The target is a glycine cleavage system H-like protein from Streptococcus. The site is a run of strands with neighbouring loops and a helix, rich in acidic side chains around a small hydrophobic patch.

Target sequence: MAKVANSLLITKEDNLYRISMTPELQDVLGNIAYIDFTEEDNIDVDDSLLNLESSKAVMELTSPLAGTIVSRNDEASANPDLLNQTDASKNWIVLLDNVDQAAFDALDNAKN

The binder is an antibody Fv, starting as: VH: QVQLQESGPGLVKPSQTLSLTCSFSGFRRSISSFILGWIRQPSGKGLEWLAYILPSDRKYYNPSLKSRLTISKDTSKNQVSLKITSVTAADTAVYFCARNINQRFAYWGQGTLVTVSS VL: DIQMTQSTSSLSASVGDRVTITCRASQREQNFLAWYQQKPGKAVKLLIYYASELRSGVPSRFSGSGSGTDYTLTISSLQQEDFATYFCQQAIEIPPTFGQGTKLEIK

Backbone model:
């Protein structure tokens, strides 16, 4: 079951929670020029995940879920265009562990 | 409790430099990770965005005022500052600082009135 | 730049009324639109983001709707504390731009 929050897509993969770009957010941002991931591994709700700069906008993206970051899409730091892609293997941001299932279940379902 | 508090001179004479400071308290994290900005409102008028400063220290300015604006931050004091040079009566306004999250201004200060008058 | 227009500068209403405030964007939005409440001498409050999402702690009598270029803020049953000025903001691009504001006054 896919969820949406903070203009981000959240999917559960086994015991991990993947946070990814949405087409709506990609459209607003346009070409992403810089990204800067948080160095914090332990994340509360609304803690910063990354900061973006694009040709059109600047954005601090925050986490809709508390948890522990176990993986970051580090390739995107060197190649921000990956976050503009439709390919799910490229446009992911972080994987979270230690997420409360009830908090995930309470998020809005992804539409369409 | 999260609070943003603007501090300014109240009254400034034309041609001088207007300096503003905003202090942040109550956030769990330092402002070093925040997108921070300044917005102003002349009396009876709409809101006008002035500047952003990013965690990377990159800065964005309103093009109509860009040559007169300087935004800066002091993360050790949890403060962001704005300077406007060569002020005129058109710079009379209430000045707000704010934190932008996910493309919206989620936290604002109460505002501080600055009047430019001889 | 995206221009935001609130064609009504003031509205008069009574406690208990249903109130609708409108906002129009000069270009089609992707629903990245926010609504704010402003009272003199107080910090501005974010009410609605993504056109229709209610910020935590905001009373459920507030709602947002719209798409494309036309957006509305609705207060379903006006309370004494709701008399304020309301602004919309496009949250798509730099520079962020605001509507001119709609002042909601007691009738």
């Amino acid at each position: 079951m896919a969820k949406v929050a903070n203009s981000l897509l959240i999917t559960k993969e086994d015991n991990l929670y993947r946070i990814s770009m949405t087409p709506e957010l990609q459209d607003v941002l346009g070409n992403i020029a810089y990204i800067d991931f948080t160095e914090e591994d332990n994340i509360d709700v609304d803690d910063s995940l990354l900061n973006l700069e694009s040709s059109k906008a600047v954005m601090e993206l925050t986490s809709p879920l508390a948890g522990t970051i176990v993986s970051r899409n580090d390739e995107a730091s060197a190649n921000p265009d990956l976050l503009n892609q439709t390919d799910a293997s490229k446009n992911w941001i972080v994987l979270l562990d230690n997420v409360d299932q009830a908090a995930f279940d309470a998020l809005d379902n992804a539409k369409n | 409790q999260v609070q943003l508090q603007e501090s300014g001179p109240g009254l400034v004479k034309p041609s001088q430099t207007l300096s503003l400071t905003c202090s942040f308290s109550g956030f769990r994290r330092s402002i070093s990770s925040f997108i921070l900005g300044w917005i102003r409102q002349p009396s009876g008028k709409g809101l006008e965005w002035l500047a952003y400063i990013l965690p990377s220290d990159r800065k964005y300015y309103n093009p109509s005022l860009k040559s007169r604006l300087t935004i800066s931050k002091d993360t050790s004091k949890n403060q962001v500052s704005l300077k406007i040079t060569s002020v005129t009566a058109a710079d009379t306004a209430v000045y707000f600082c704010a934190r932008n999250i996910n493309q919206r201004f989620a936290y604002w200060g109460q505002g501080t009135l600055v009047t430019v008058s001889s | 730049d995206i221009q935001m227009t609130q064609s009504t500068s003031s509205l008069s209403a009574s406690v208990g009324d249903r109130v609708t405030i409108t906002c129009r964007a000069s270009q089609r939005e992707q629903n990245f639109l926010a609504w704010y409440q402003q009272k003199p001498g107080k910090a501005v409050k974010l009410l609605i983001y993504y056109a229709s999402e209610l910020r935590s702690g905001v009373p459920s009598r507030f709602s947002g709707s719209g798409s494309g270029t036309d957006y509305t803020l609705t207060i379903s049953s006006l309370q004494q504390e709701d008399f304020a000025t309301y602004f919309c903001q496009q949250a798509i691009e730099i520079p962020p731009t605001f509507g001119q504001g709609t002042k909601l006054e007691i009738k």

Structures and binding effects here are all computational predictions, with nothing measured experimentally. Numbering is sequential along each chain rather than by an antibody scheme. Binder residues are labelled VH or VL, and unlabelled residues are the target's. Each mutant is compared with the parent sequence, meaning the best design so far.

The first mutant is VH R58Y + VL F32N. VH Arg58, in CDR-H2, forms a salt bridge with Glu53, while VL Phe32, in CDR-L1, rests against Glu24 and Val28. This variant shows far poorer predicted binding. It has no reliable pose from which to read new contacts. Losing either the charge pair or the aromatic packing could hurt, and I can't separate the two.

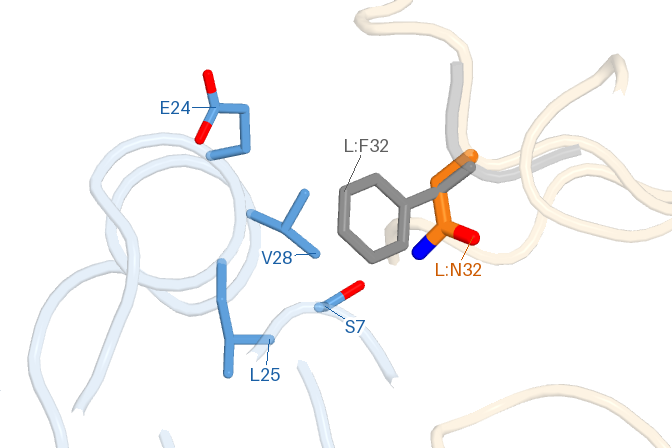
VL F32N, overlaid on the parent's pose, with the old side chain gray, the new one orange, and target Ser7, Glu24, Leu25 and Val28 blue. Each close-up shows one of several predicted models, with close polar atoms joined by dashes; the text follows the consensus of the predictions, so the two can differ.

Next is VL I94Y, in CDR-L3. The isoleucine packs against Ala57 and Val58, and its backbone hydrogen-bonds to that of Lys56. The I94Y form is predicted to grip the target far less tightly. Its placement is uncertain, so I can only guess that the ring is too bulky for a spot where two backbones meet.

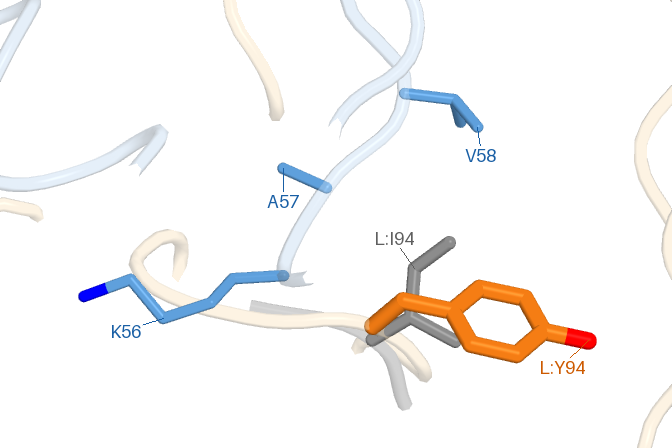
VL I94Y beside target Lys56, Ala57 and Val58.

The binder is then altered by VH Q103G, removing a CDR-H3 side chain that lies against Met59. Its modelled grip is greatly tightened, and this becomes the parent sequence. Glycine hardly reaches Met59, but VL Phe32 trades its Glu24 contact for Met59, and VH Arg58 gains packing with Tyr34. Removing the glutamine probably lets the phenyl ring reach the methionine, a good partner for an aromatic. Glycine's backbone freedom may also help.

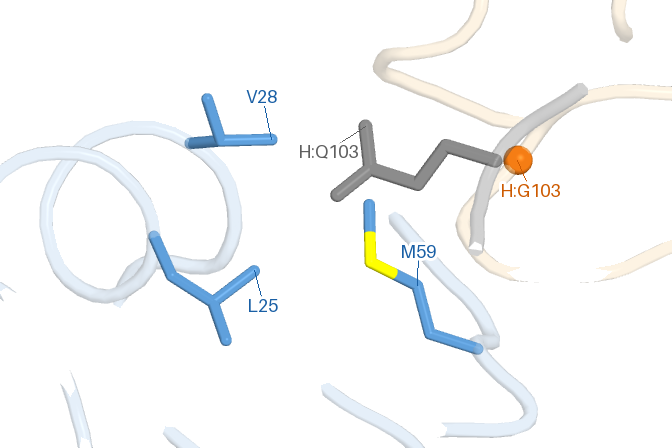
VH Q103G with target Leu25, Val28 and Met59.

VH R29H replaces a CDR-H1 arginine that forms salt bridges with Glu40 and Asp47 and hydrogen-bonds to the Asn42 backbone. The way I read the prediction, R29H is a loss for binding. Histidine touches Glu40 and hydrogen-bonds to Asp47, but the salt bridges and backbone bond disappear. A shorter, mostly neutral side chain seems a poor match for this acidic loop.

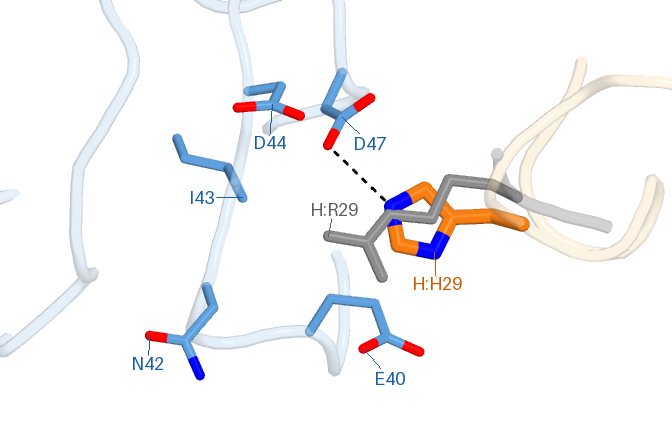
VH R29H near target Glu40, Asn42, Asp44 and Asp47.

VL E93D shortens a CDR-L3 glutamate that leans on Lys56. If I had to sum up its predicted effect in a word, it'd be worse. Aspartate keeps the charge but only grazes the lysine, which suggests that reach matters in this parent.

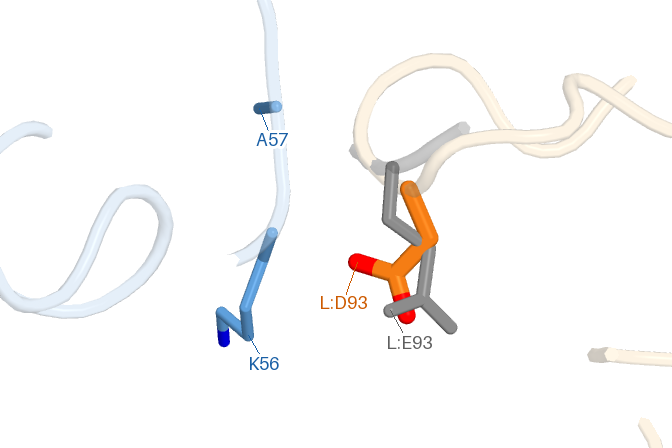
VL E93D beside target Lys56 and Ala57.

VL I94K replaces the isoleucine that, in the current parent, contacts Val58 and pairs with the Lys56 backbone. Applied to this binder, I94K is predicted to be detrimental to binding. The backbone bond survives, but the Val58 packing goes, and a new contact between VH Tyr60 and Glu53 doesn't compensate. Taken with the tyrosine result, this points to a need for a compact hydrophobic side chain.

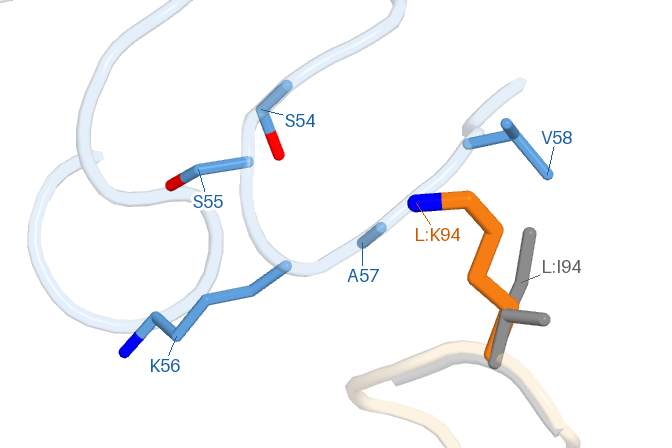
VL I94K along the target stretch from Ser54 to Val58.

VH R29K puts a different positive group where arginine engages Glu40, Asp47 and the Asn42 backbone. The R29K variant shows poorer computed binding. Lysine retains only the packing against Glu40. Charge alone is apparently insufficient: arginine's broad guanidinium can bridge partners that a single amine struggles to span.

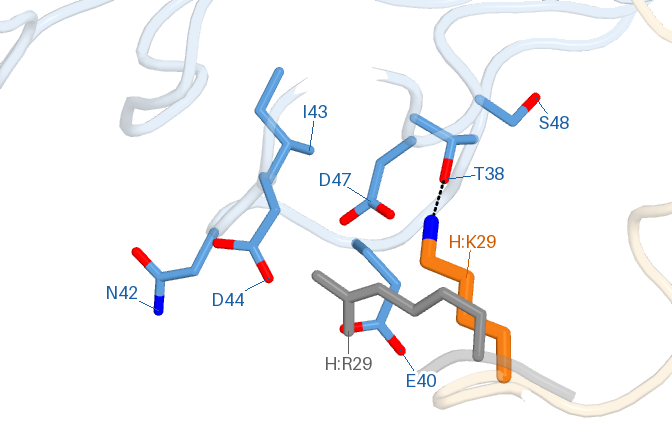
VH R29K among target Thr38, Glu40, Asn42, Asp44, Asp47 and Ser48.

VH R29S + VL E93D changes both that arginine at the acidic loop and the glutamate against Lys56. This form is expected to grip the target less tightly. Serine finds no lasting contact and aspartate scarcely meets Lys56, although VH Asn102 gains a hydrogen bond to Thr62. E93D is unfavorable alone in this parent, so the serine's share of the loss is unclear.

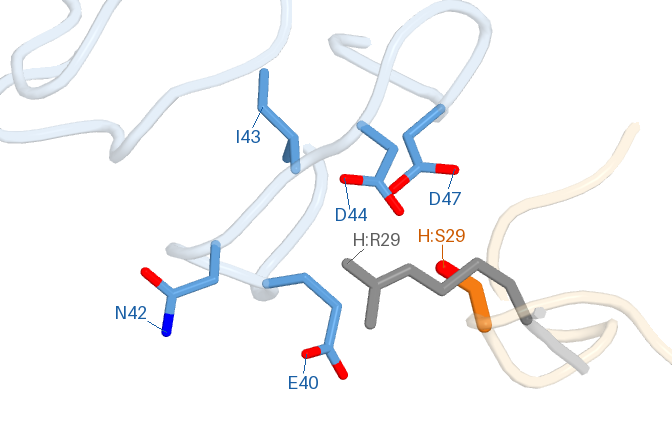
VH R29S near target Glu40, Asn42, Asp44 and Asp47.

Now the binder is altered by VH I101V + VL I92V, trimming a CDR-H3 isoleucine against Thr62 and a CDR-L3 isoleucine against Val28. Its predicted grip is tightened, and both replacements enter the parent sequence. Each valine keeps the same partner, while VH Asn102 gains hydrogen bonds to the backbone and side chain of Thr62. Less bulk may let CDR-H3 settle closer, though neither replacement can be credited alone.

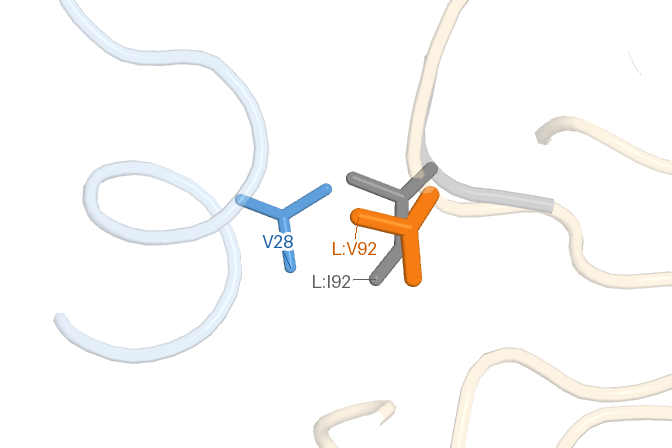
VL I92V beside target Val28.

VH P55H replaces a CDR-H2 proline that sits against Asn51. The way I see it, P55H is a large gain for predicted binding, and it is carried forward. Histidine packs against Asp36 and hydrogen-bonds to it, while its backbone bonds to Asn51. CDR-H1 engages further too: VH Ser33 bonds to Thr38, VH Phe34 meets Glu60, and VH Ile35 meets Asn51. The cause could be the new ring or the backbone NH that proline lacks.

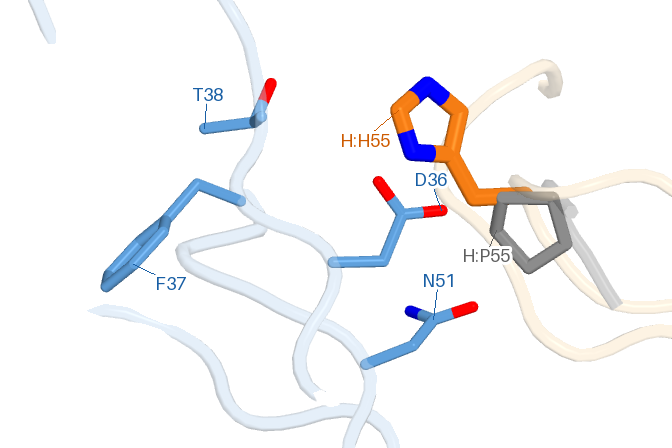
VH P55H with target Asp36, Phe37, Thr38 and Asn51.

VH I35H changes a CDR-H1 residue that nestles against Asn51, Val58, Met59 and Glu60, with a backbone hydrogen bond to Glu60. In a word, the prediction is worse, and by a wide margin. Histidine keeps most of the packing and adds hydrogen bonds to Asn51 and the Glu60 backbone. Around it, though, VH Ser33 trades its Thr38 and Asn51 bonds for one to Ser48, and VH Phe34 leaves Glu60. The contacts don't fully explain so large a drop; burying a polar ring may cost more than its bonds repay.

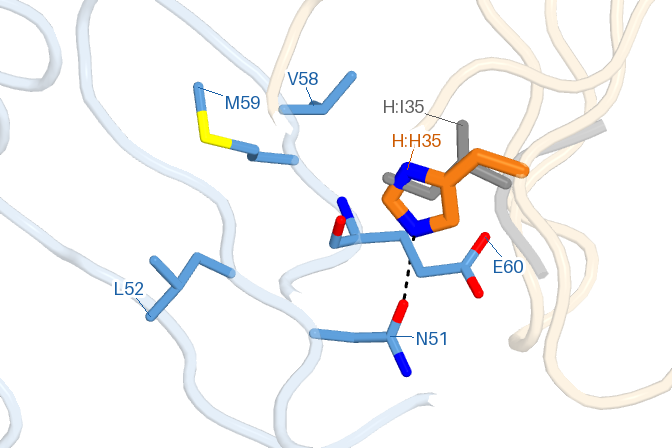
VH I35H among target Asn51, Leu52, Val58, Met59 and Glu60.

VH H55A removes the ring that contacts Asp36. Applied to this binder, H55A is predicted to be roughly neutral, and the parent sequence keeps histidine. Alanine loses Asp36 but preserves the backbone bond to Asn51. Elsewhere, VH Ser33 swaps Thr38 for Ser48, and VL Tyr50 loses its bond to Ser7. I infer that P55H owes more to removing proline than to adding histidine.

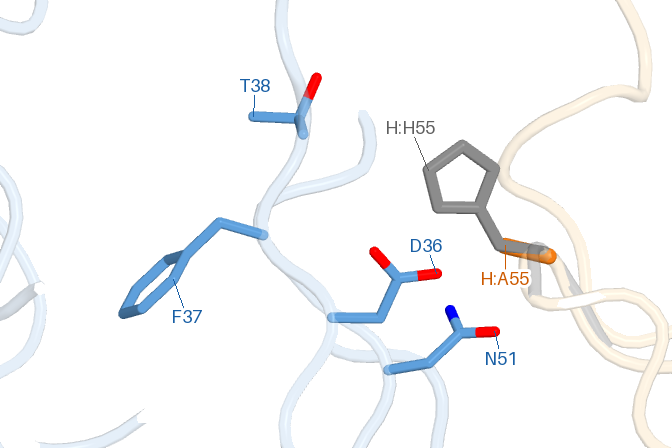
VH H55A with target Asp36, Phe37, Thr38 and Asn51.

VH S33R + VH R58N replaces a serine bonded to Thr38 and, through its backbone, Asn51, along with the arginine that touches Tyr34 and pairs with Glu53. This variant shows essentially unchanged predicted binding, so the parent stays. The new arginine forms a salt bridge with Asp36 and adds bonds to that residue's backbone and to Asn51. The asparagine manages only a hydrogen bond to Glu53, VH His55 loses its backbone bond to Asn51, and some CDR-H1 packing goes. Gains and losses may cancel, but neither replacement is tested alone.

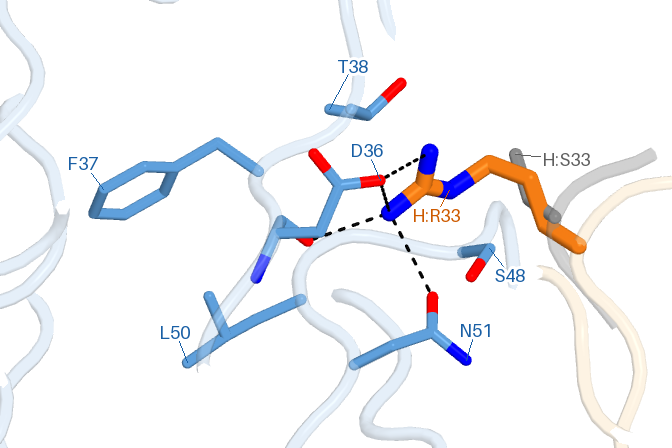
VH S33R near target Asp36, Thr38, Ser48 and Asn51.

VH Y52L exchanges a CDR-H2 tyrosine that lies against Val58. The Y52L form is modelled to grip the target much less tightly. Leucine only brushes Val58, and other contacts vanish: VH Ser33 with Thr38, VH Phe34 with Glu60, and the VH Ser56 backbone with Asp36. The ring probably both covers the valine and supports the surrounding loops.

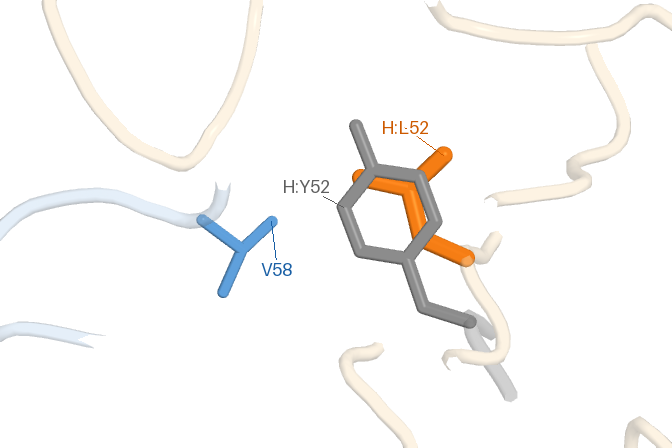
VH Y52L beside target Val58.

The binder is altered by VL E93D again, now in a parent whose glutamate makes only glancing contact with Lys56. Its predicted grip stays about as it was, and the replacement isn't kept. Aspartate skims Val28, Lys56 and Ala57. Unlike before, there seems to be little packing to lose, so the cost of a replacement can depend on its background.

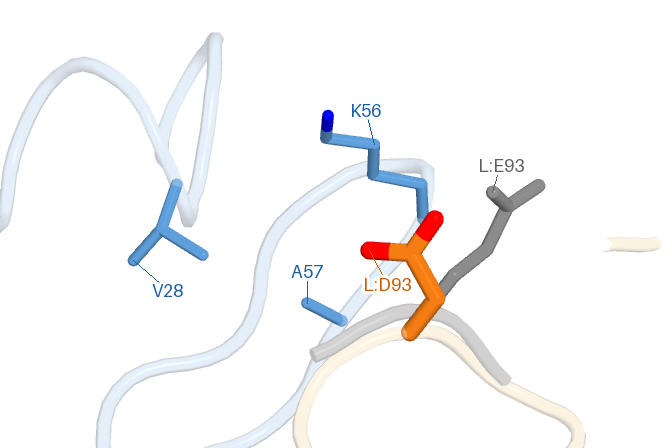
VL E93D with target Val28, Lys56 and Ala57.

The best design overall carries VH P55H + VH I101V + VH Q103G + VL I92V. It has a confidently modelled interface and is predicted to bind far better than the start.

Final sequence: VH: QVQLQESGPGLVKPSQTLSLTCSFSGFRRSISSFILGWIRQPSGKGLEWLAYILHSDRKYYNPSLKSRLTISKDTSKNQVSLKITSVTAADTAVYFCARNVNGRFAYWGQGTLVTVSS VL: DIQMTQSTSSLSASVGDRVTITCRASQREQNFLAWYQQKPGKAVKLLIYYASELRSGVPSRFSGSGSGTDYTLTISSLQQEDFATYFCQQAVEIPPTFGQGTKLEIK

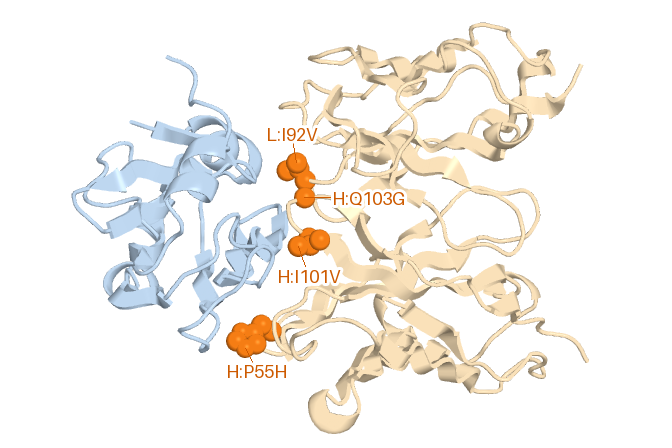
The whole final complex, with the target pale blue, the binder pale orange and the side chains that differ from the start as orange spheres.

For this target, the predictions favor nonpolar cover over Val58 and Met59: isoleucine at VH 35 and VL 94, an aromatic ring at VH 52, and glycine at VH 103, apparently making room for VL Phe32. Valines at VH 101 and VL 92 are favored as a pair. Backbone hydrogen bonds to Asn51, Lys56 and Glu60 frame this core, and VH 55 does about equally well with histidine or alanine.

Around the core, the favored design meets acids with arginines, most clearly VH Arg29 at Asp47. VH Arg28, VH Arg58 and VH Arg99 pair with Asp44, Glu53 and Glu60, though their individual worth isn't isolated. The predictions argue against proline at VH 55, histidine or lysine at VH 29, leucine at VH 52, and polar or bulky substitutes for the core isoleucines, even when these add hydrogen bonds.